# Tuning a nanobody against a PadR family regulator

The target is a PadR family transcriptional regulator from *Actinoplanes rishiriensis*.

Target sequence: MQRVDTTQLLKGVLDLAVLAVLRDEDGYGYDILRRLRAAGLDDVGDASVYGTLRRLFNAGFLNTYVVPSDEGPHRKYYALNAAGRAELQRSGKIWQGFASIMEDLLRDRGAA

Starting nanobody, numbered sequentially rather than by an antibody scheme: EVQLVESGGGLVQAGGSLRLSCVASGIIISDDDFAWYRQPPGNERDWVATILSGSTTYADSVKGRFTVSRDNAKNTLYLQMNSLEPEDTATYYCWDLQVEIWGQGTLVTVSS

Here is the predicted structure of the unmutated complex.
Amino acid sequence: MQRVDTTQLLKGVLDLAVLAVLRDEDGYGYDILRRLRAAGLDDVGDASVYGTLRRLFNAGFLNTYVVPSDEGPHRKYYALNAAGRAELQRSGKIWQGFASIMEDLLRDRGAA
Amino acid sequence: EVQLVESGGGLVQAGGSLRLSCVASGIIISDDDFAWYRQPPGNERDWVATILSGSTTYADSVKGRFTVSRDNAKNTLYLQMNSLEPEDTATYYCWDLQVEIWGQGTLVTVSS
Repeated sequence: MQRVDTTQLLKGVLDLAVLAVLRDEDGYGYDILRRLRAAGLDDVGDASVYGTLRRLFNAGFLNTYVVPSDEGPHRKYYALNAAGRAELQRSGKIWQGFASIMEDLLRDRGAA
Repeated sequence: EVQLVESGGGLVQAGGSLRLSCVASGIIISDDDFAWYRQPPGNERDWVATILSGSTTYADSVKGRFTVSRDNAKNTLYLQMNSLEPEDTATYYCWDLQVEIWGQGTLVTVSS
């Protein structure tokens, strides 16, 4: 039972969340999904993560490489490049400012 | 929805040839990297070949006999298998490295 407005917010949050996860460590799609869920984004689906990775890669924020595996299929790993690190910093600052504004607005209304 | 559907498997005598197809839907095949794997009866999946943008690599056991190609107009990946041997008997799968999905598989049986 999800609302349409929540879907739009998740879109913007998901891009930033994926960049943040990749700043800590390179990862492949399912690995990144697991890390997002462990951080509390339980409702994120695999299709959303794969779409986000494709979007961020096409925007020039990610490098990729293939890692052979003895225990499963070869995996495509994603890594932030310099542009991706800059985008994470830029988008992170915008989010922090937005979150601060929303906290102030909600506190003032709830205190009344 | 992303789907990969393999076909073209069947029974063939040693020394024969088969061409397997992997038809993609929900993605554009020219945008992604792919691999072929095979699973012999009672065994784990083995890597057969990988097709990346601009390059193709093969397992030593199939070099010179197998060729991977794409038909972008049909959104289809092919595995051409020549000089088939009984040890090539397996279920063959295609794997999309970007969206991390397997096809259903197609069974190839090579009789002596």

Every structure and binding outcome here is predicted; none is measured.

## 1. L97D/V99E

In the binder's CDR3 loop, Leu97 rests against target Val66, and Val99 against target Tyr50. Which binds more tightly, L97D/V99E or the starting design, our baseline?

The baseline, by a wide predicted margin. The mutant finds no reliable placement, probably because carboxylates are costly to bury where hydrocarbons sat.

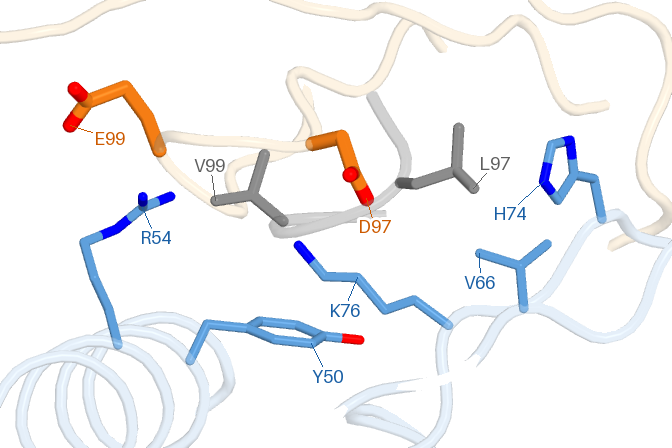
L97D/V99E near target Tyr50 and Val66, with old side chains gray, new ones orange and target residues blue. These views use one predicted model apiece and draw its polar contacts as dashes; a bond that most other predictions lack is treated as absent in the text.

## 2. D32A/T50V

Asp32 in CDR1 forms a salt bridge with target Arg54, while Thr50 in CDR2 grazes target His74. What does D32A/T50V do to affinity?

It sharply reduces predicted affinity, leaving no convincing complex. The lost charge pair is the natural suspect, although the two replacements are not separated here.

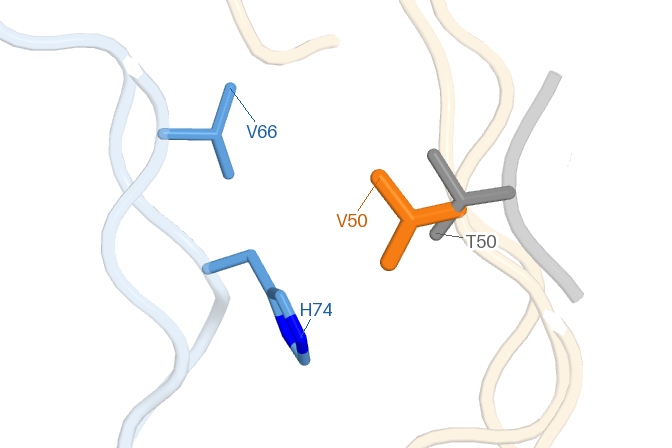
T50V beside target Val66 and His74.

## 3. W95K

Trp95 in CDR3 lies against target Pro73 and Arg75 and hydrogen-bonds to the backbone of target His74. Would W95K hurt binding?

Yes, it is predicted to hurt badly, and the binder's position becomes uncertain. Lysine lacks the broad ring and may be repelled by the target's arginine.

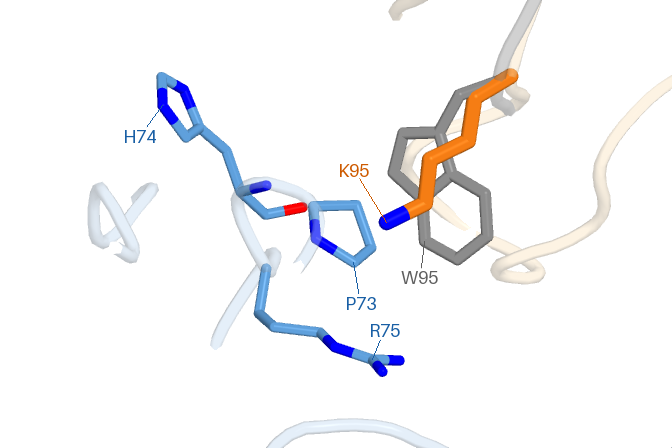
W95K laid onto the baseline's pose, with target Pro73, His74 and Arg75.

## 4. L97M/V99L

Return to binder Leu97 and Val99, which touch target Val66 and Tyr50. Does L97M/V99L belong in an affinity-maturation round?

No; it severely undermines predicted binding, and no dependable arrangement emerges. Both replacements remain hydrophobic, so shape probably matters at one position or both.

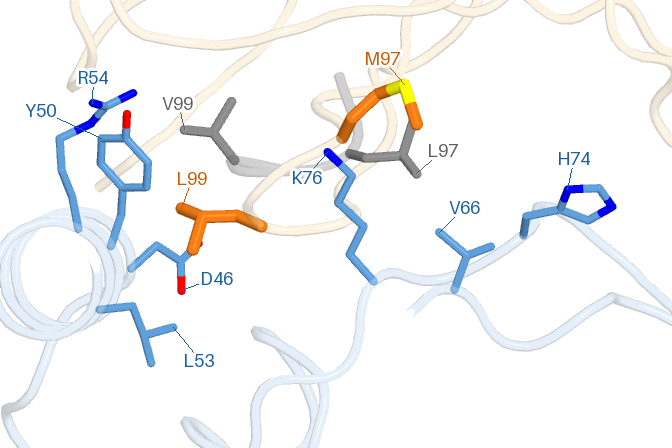
L97M/V99L among target residues including Tyr50, Leu53 and Val66.

## 5. D31Y/D33T

In CDR1, Asp31 only brushes target Arg54, whereas Asp33 forms a salt bridge with target Lys76. Could D31Y/D33T strengthen binding?

No, modelled binding is far weaker, with no settled placement. Removing the lysine's partner may be responsible, though the bulky tyrosine could contribute.

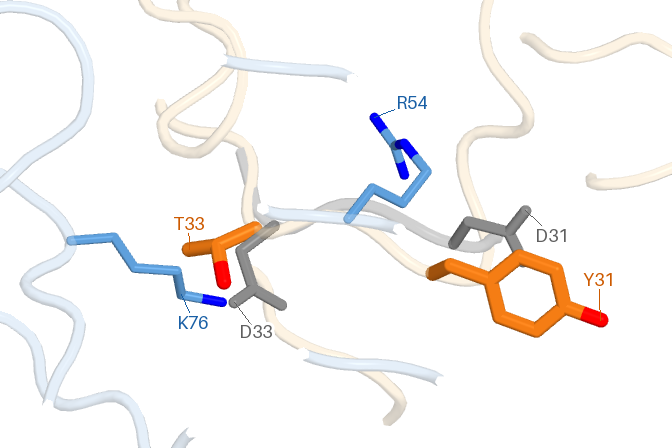
D31Y/D33T laid onto the baseline's pose, with target Arg54 and Lys76.

## 6. E100T

Glu100 in CDR3 hydrogen-bonds to target Tyr50 and the backbone of target Gly29 and Tyr30, and forms a salt bridge with target Arg75. Which holds tighter, E100T or the baseline?

The baseline is predicted to, by far. The mutant has no trustworthy docked position; threonine is uncharged and presumably too short to span these partners.

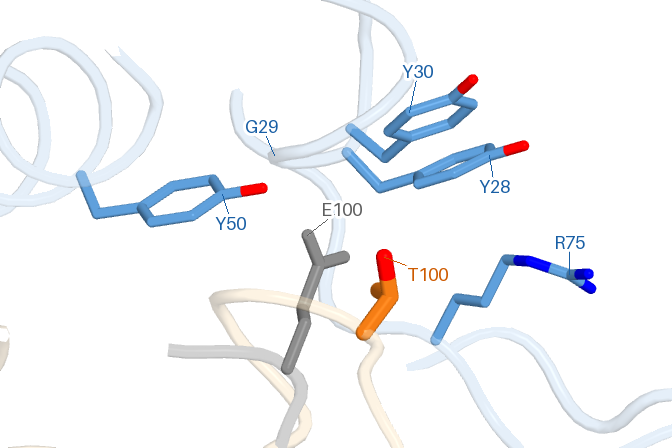
E100T with target Gly29, Tyr30, Tyr50 and Arg75.

## 7. D32L

Binder Asp32, the partner of target Arg54, now changes alone. What does D32L do to affinity?

Predicted affinity falls steeply, and no clear binding mode remains. Leucine, like alanine earlier, cannot pair with arginine, which suggests that the salt bridge matters.

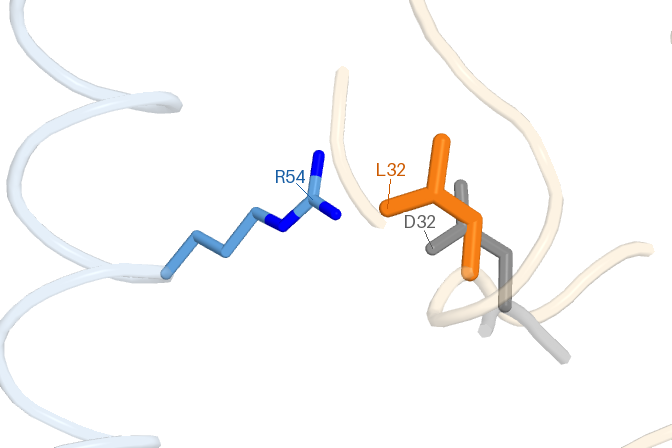
D32L beside target Arg54.

## 8. E100L

Besides its polar bonds, binder Glu100 presses against target Gly29 and Tyr50. Would E100L loosen the binder's hold?

Yes, greatly, according to the prediction, which yields no credible complex. Since neither leucine's bulk nor threonine's hydroxyl substitutes, the carboxylate is probably what this site needs.

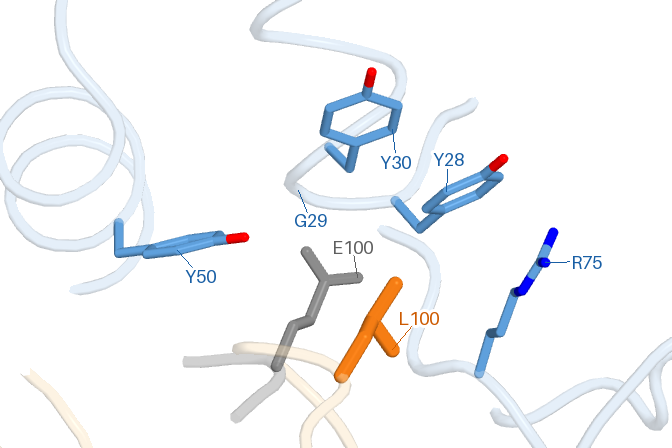
E100L with target Gly29, Tyr30, Tyr50 and Arg75.

## 9. I27T/Q98V

Ile27 in CDR1 scarcely reaches target Arg54, and Gln98 in CDR3 leans on target Lys76. Should I27T/Q98V go forward?

Yes; it improves predicted binding and becomes the baseline. Binder Thr27 hydrogen-bonds to target Arg54, binder Val98 sits against that same arginine, and binder Leu97 gains contact with target Lys76. Either the added bond or the rearranged packing could explain the gain.

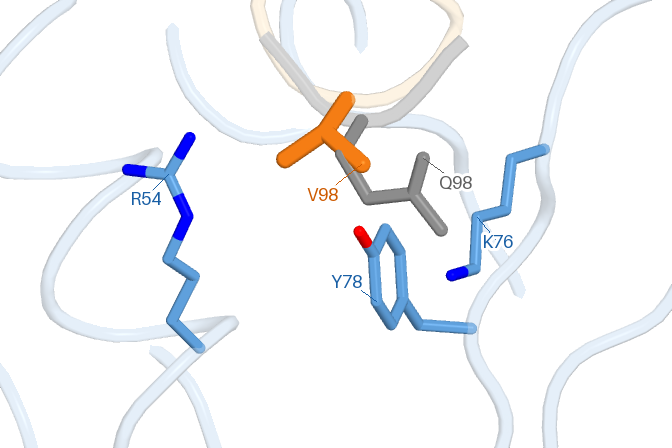
Q98V with target Arg54, Lys76 and Tyr78.

## 10. T27I

Binder Thr27 now hydrogen-bonds to target Arg54. Could reverting it with T27I boost binding?

No, predicted binding stays about level, and the baseline keeps Thr27. Isoleucine again hardly meets the arginine, so the hydrogen bond seems dispensable and Q98V probably supplied the earlier gain.

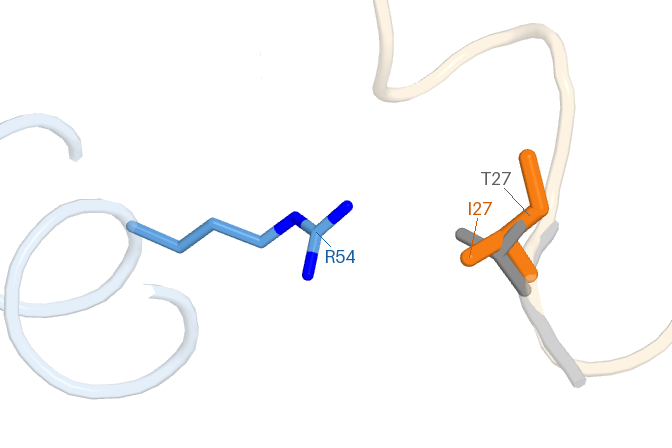
T27I beside target Arg54.

## 11. V99P

In this baseline, binder Val99 both nestles against target Tyr50 and hydrogen-bonds to it through the valine's backbone. Which binds better, V99P or the baseline?

The prediction strongly favors the baseline and cannot place the mutant reliably. Proline restricts the backbone and lacks an amide hydrogen, so it may distort the loop.

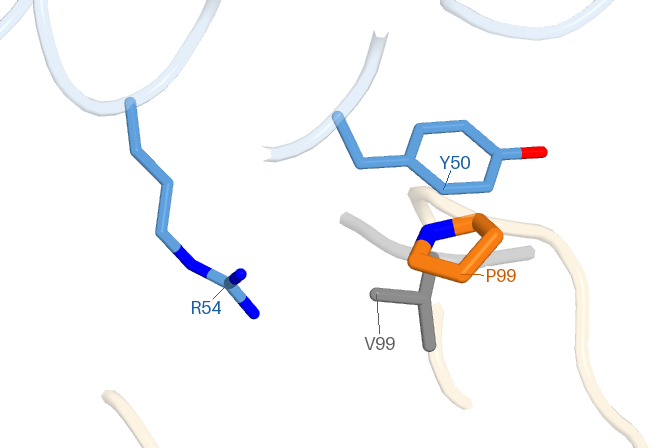
V99P laid onto the baseline's pose, with target Tyr50 and Arg54.

## 12. W95Y/L97F

Binder Trp95 engages target Pro73, His74 and Arg75, while binder Leu97 touches target Val66 and Lys76. How does W95Y/L97F affect affinity?

It greatly lowers computed affinity. Tyr95 retains only target Pro73, and binder Glu100 loses its salt bridge to target Arg75. Phe97 keeps leucine's partners and adds target His74, but this apparently cannot offset the losses.

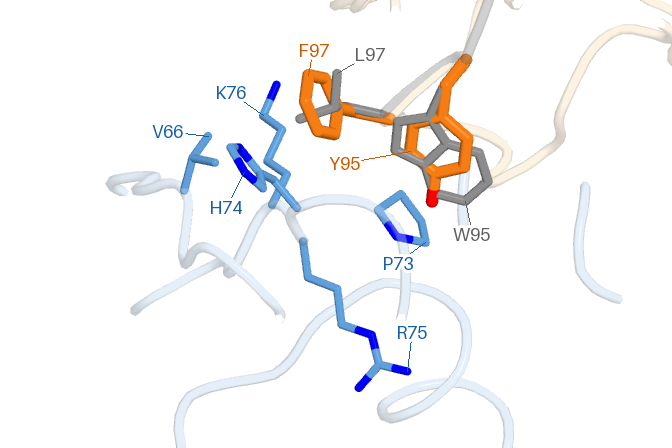
W95Y/L97F with target Val66, Pro73, His74, Arg75 and Lys76.

## 13. V98D

Binder Val98 rests against target Arg54. Would V98D hurt binding?

No, it is predicted to help, and it joins the baseline. Asp98 forms a salt bridge with target Lys76, and binder Asp33 now also packs against that lysine, although binder Glu100 loses its hydrogen bond to target Gly29. An acid probably suits this basic patch better than neutral valine or glutamine.

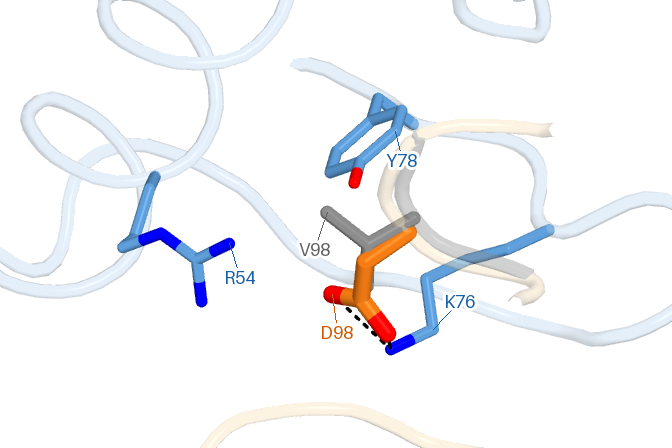
V98D with target Arg54, Lys76 and Tyr78.

## 14. D33K

Binder Asp33 lies against target Lys76 and pairs with its charge. Is D33K worth including in affinity maturation?

No; predicted binding suffers heavily, with no well-defined complex. The replacement likely turns attraction into repulsion between lysines.

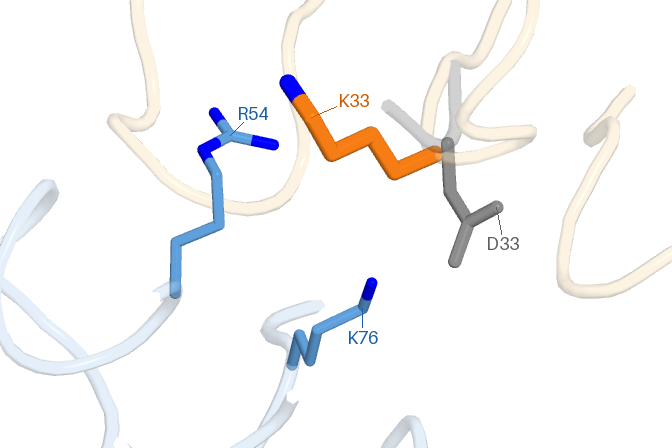
D33K laid onto the baseline's pose, with target Arg54 and Lys76.

## 15. D33Q

Stay with binder Asp33 and its salt bridge to target Lys76. Could D33Q tighten binding?

No, binding is expected to be much weaker, and docking is again uncertain. Glutamine is polar and brings no repulsion, so aspartate's negative charge itself appears important.

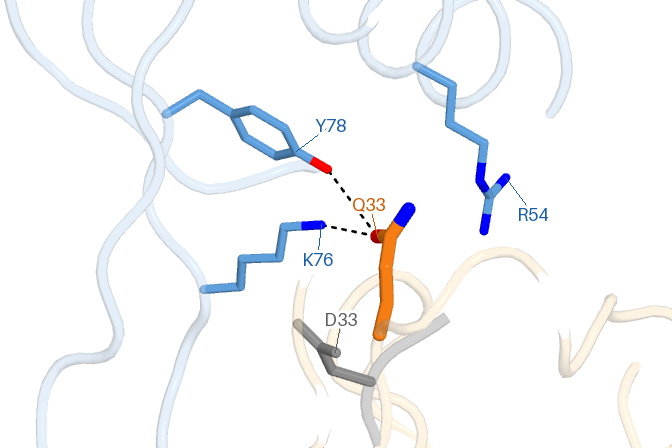
D33Q with target Arg54, Lys76 and Tyr78.

## 16. G54T

Gly54 in the binder's CDR2 makes no consistent contact with the target. Which binds more tightly, G54T or the baseline?

The mutant is predicted to, so it becomes the baseline. Thr54 has no lasting target contact either, leaving the gain unexplained by the interface. Replacing a flexible glycine might steady the loop, but that is conjecture.

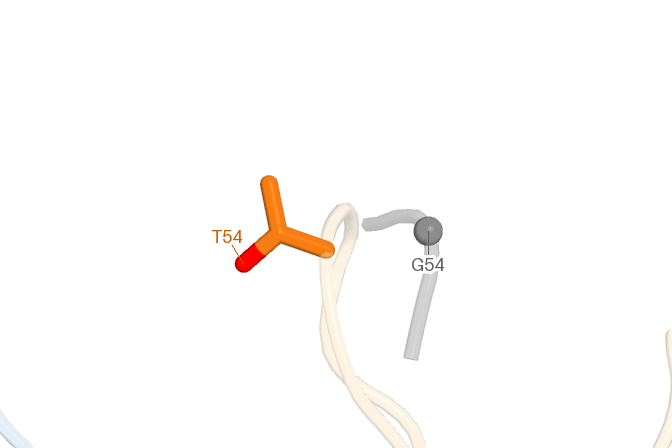
G54T, with no target residue close enough to be drawn.

## 17. W95N

Binder Trp95 still covers target Pro73 and Arg75 and bonds to the backbone of target His74. What does W95N do to affinity?

It reduces predicted affinity, so the baseline stands. Asn95 keeps no steady target contact, and packing is lost between binder Asp33 and target Lys76 and between binder Leu97 and target Arg75. Binder Val99 and Glu100 regain hydrogen bonds to target Tyr50 and Gly29, respectively, which may explain why the setback is milder than with lysine.

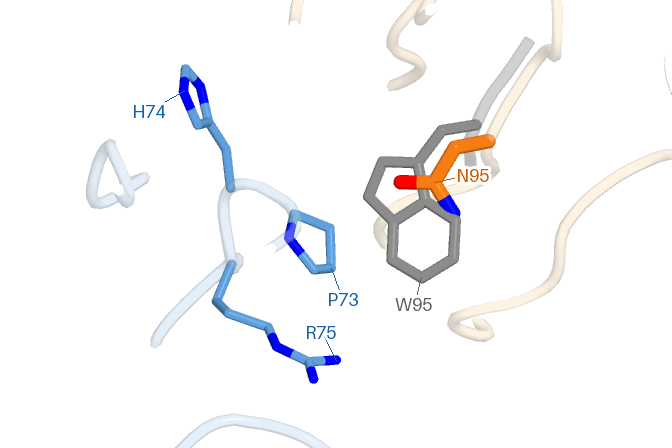
W95N with target Pro73, His74 and Arg75.

## What this target wants

The best design carries I27T/G54T/Q98D, has a confidently modelled interface, and is predicted to bind far better than the starting nanobody.

Its sequence: EVQLVESGGGLVQAGGSLRLSCVASGTIISDDDFAWYRQPPGNERDWVATILSTSTTYADSVKGRFTVSRDNAKNTLYLQMNSLEPEDTATYYCWDLDVEIWGQGTLVTVSS

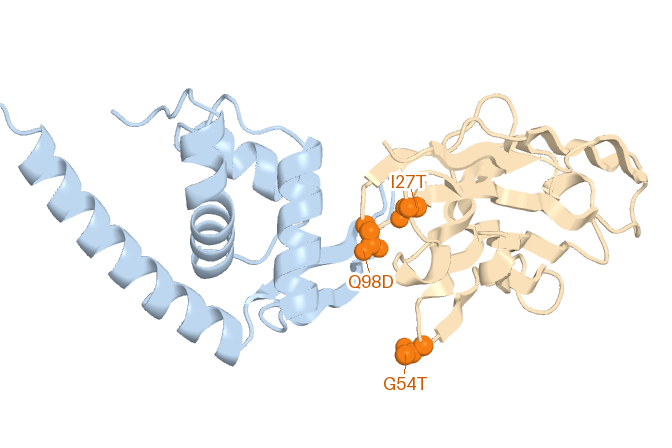
The final complex, with the target pale blue, the binder pale orange and side chains that differ from the start as orange spheres.

The predictions favor acids facing the target's basic residues: binder Asp32 for target Arg54, binder Asp33 and Asp98 for target Lys76, and binder Glu100 for target Arg75 and the neighboring hydrogen bonds.

They also favor aromatic cover for target Pro73 and His74, supplied by binder Trp95 and the framework's Tyr37, Trp47 and Trp102, although those framework residues are never varied. Binder Leu97 and Val99 are the preferred hydrophobic pair against target Val66 and Tyr50. Threonine is favored at binder position 54 for unclear reasons, while position 27 accepts threonine or isoleucine.

The predictions argue against neutralizing the binder's salt-bridging acids, putting lysine near this basic surface, replacing its Trp95, or introducing charge, extra bulk or proline into its Leu97 and Val99 pair.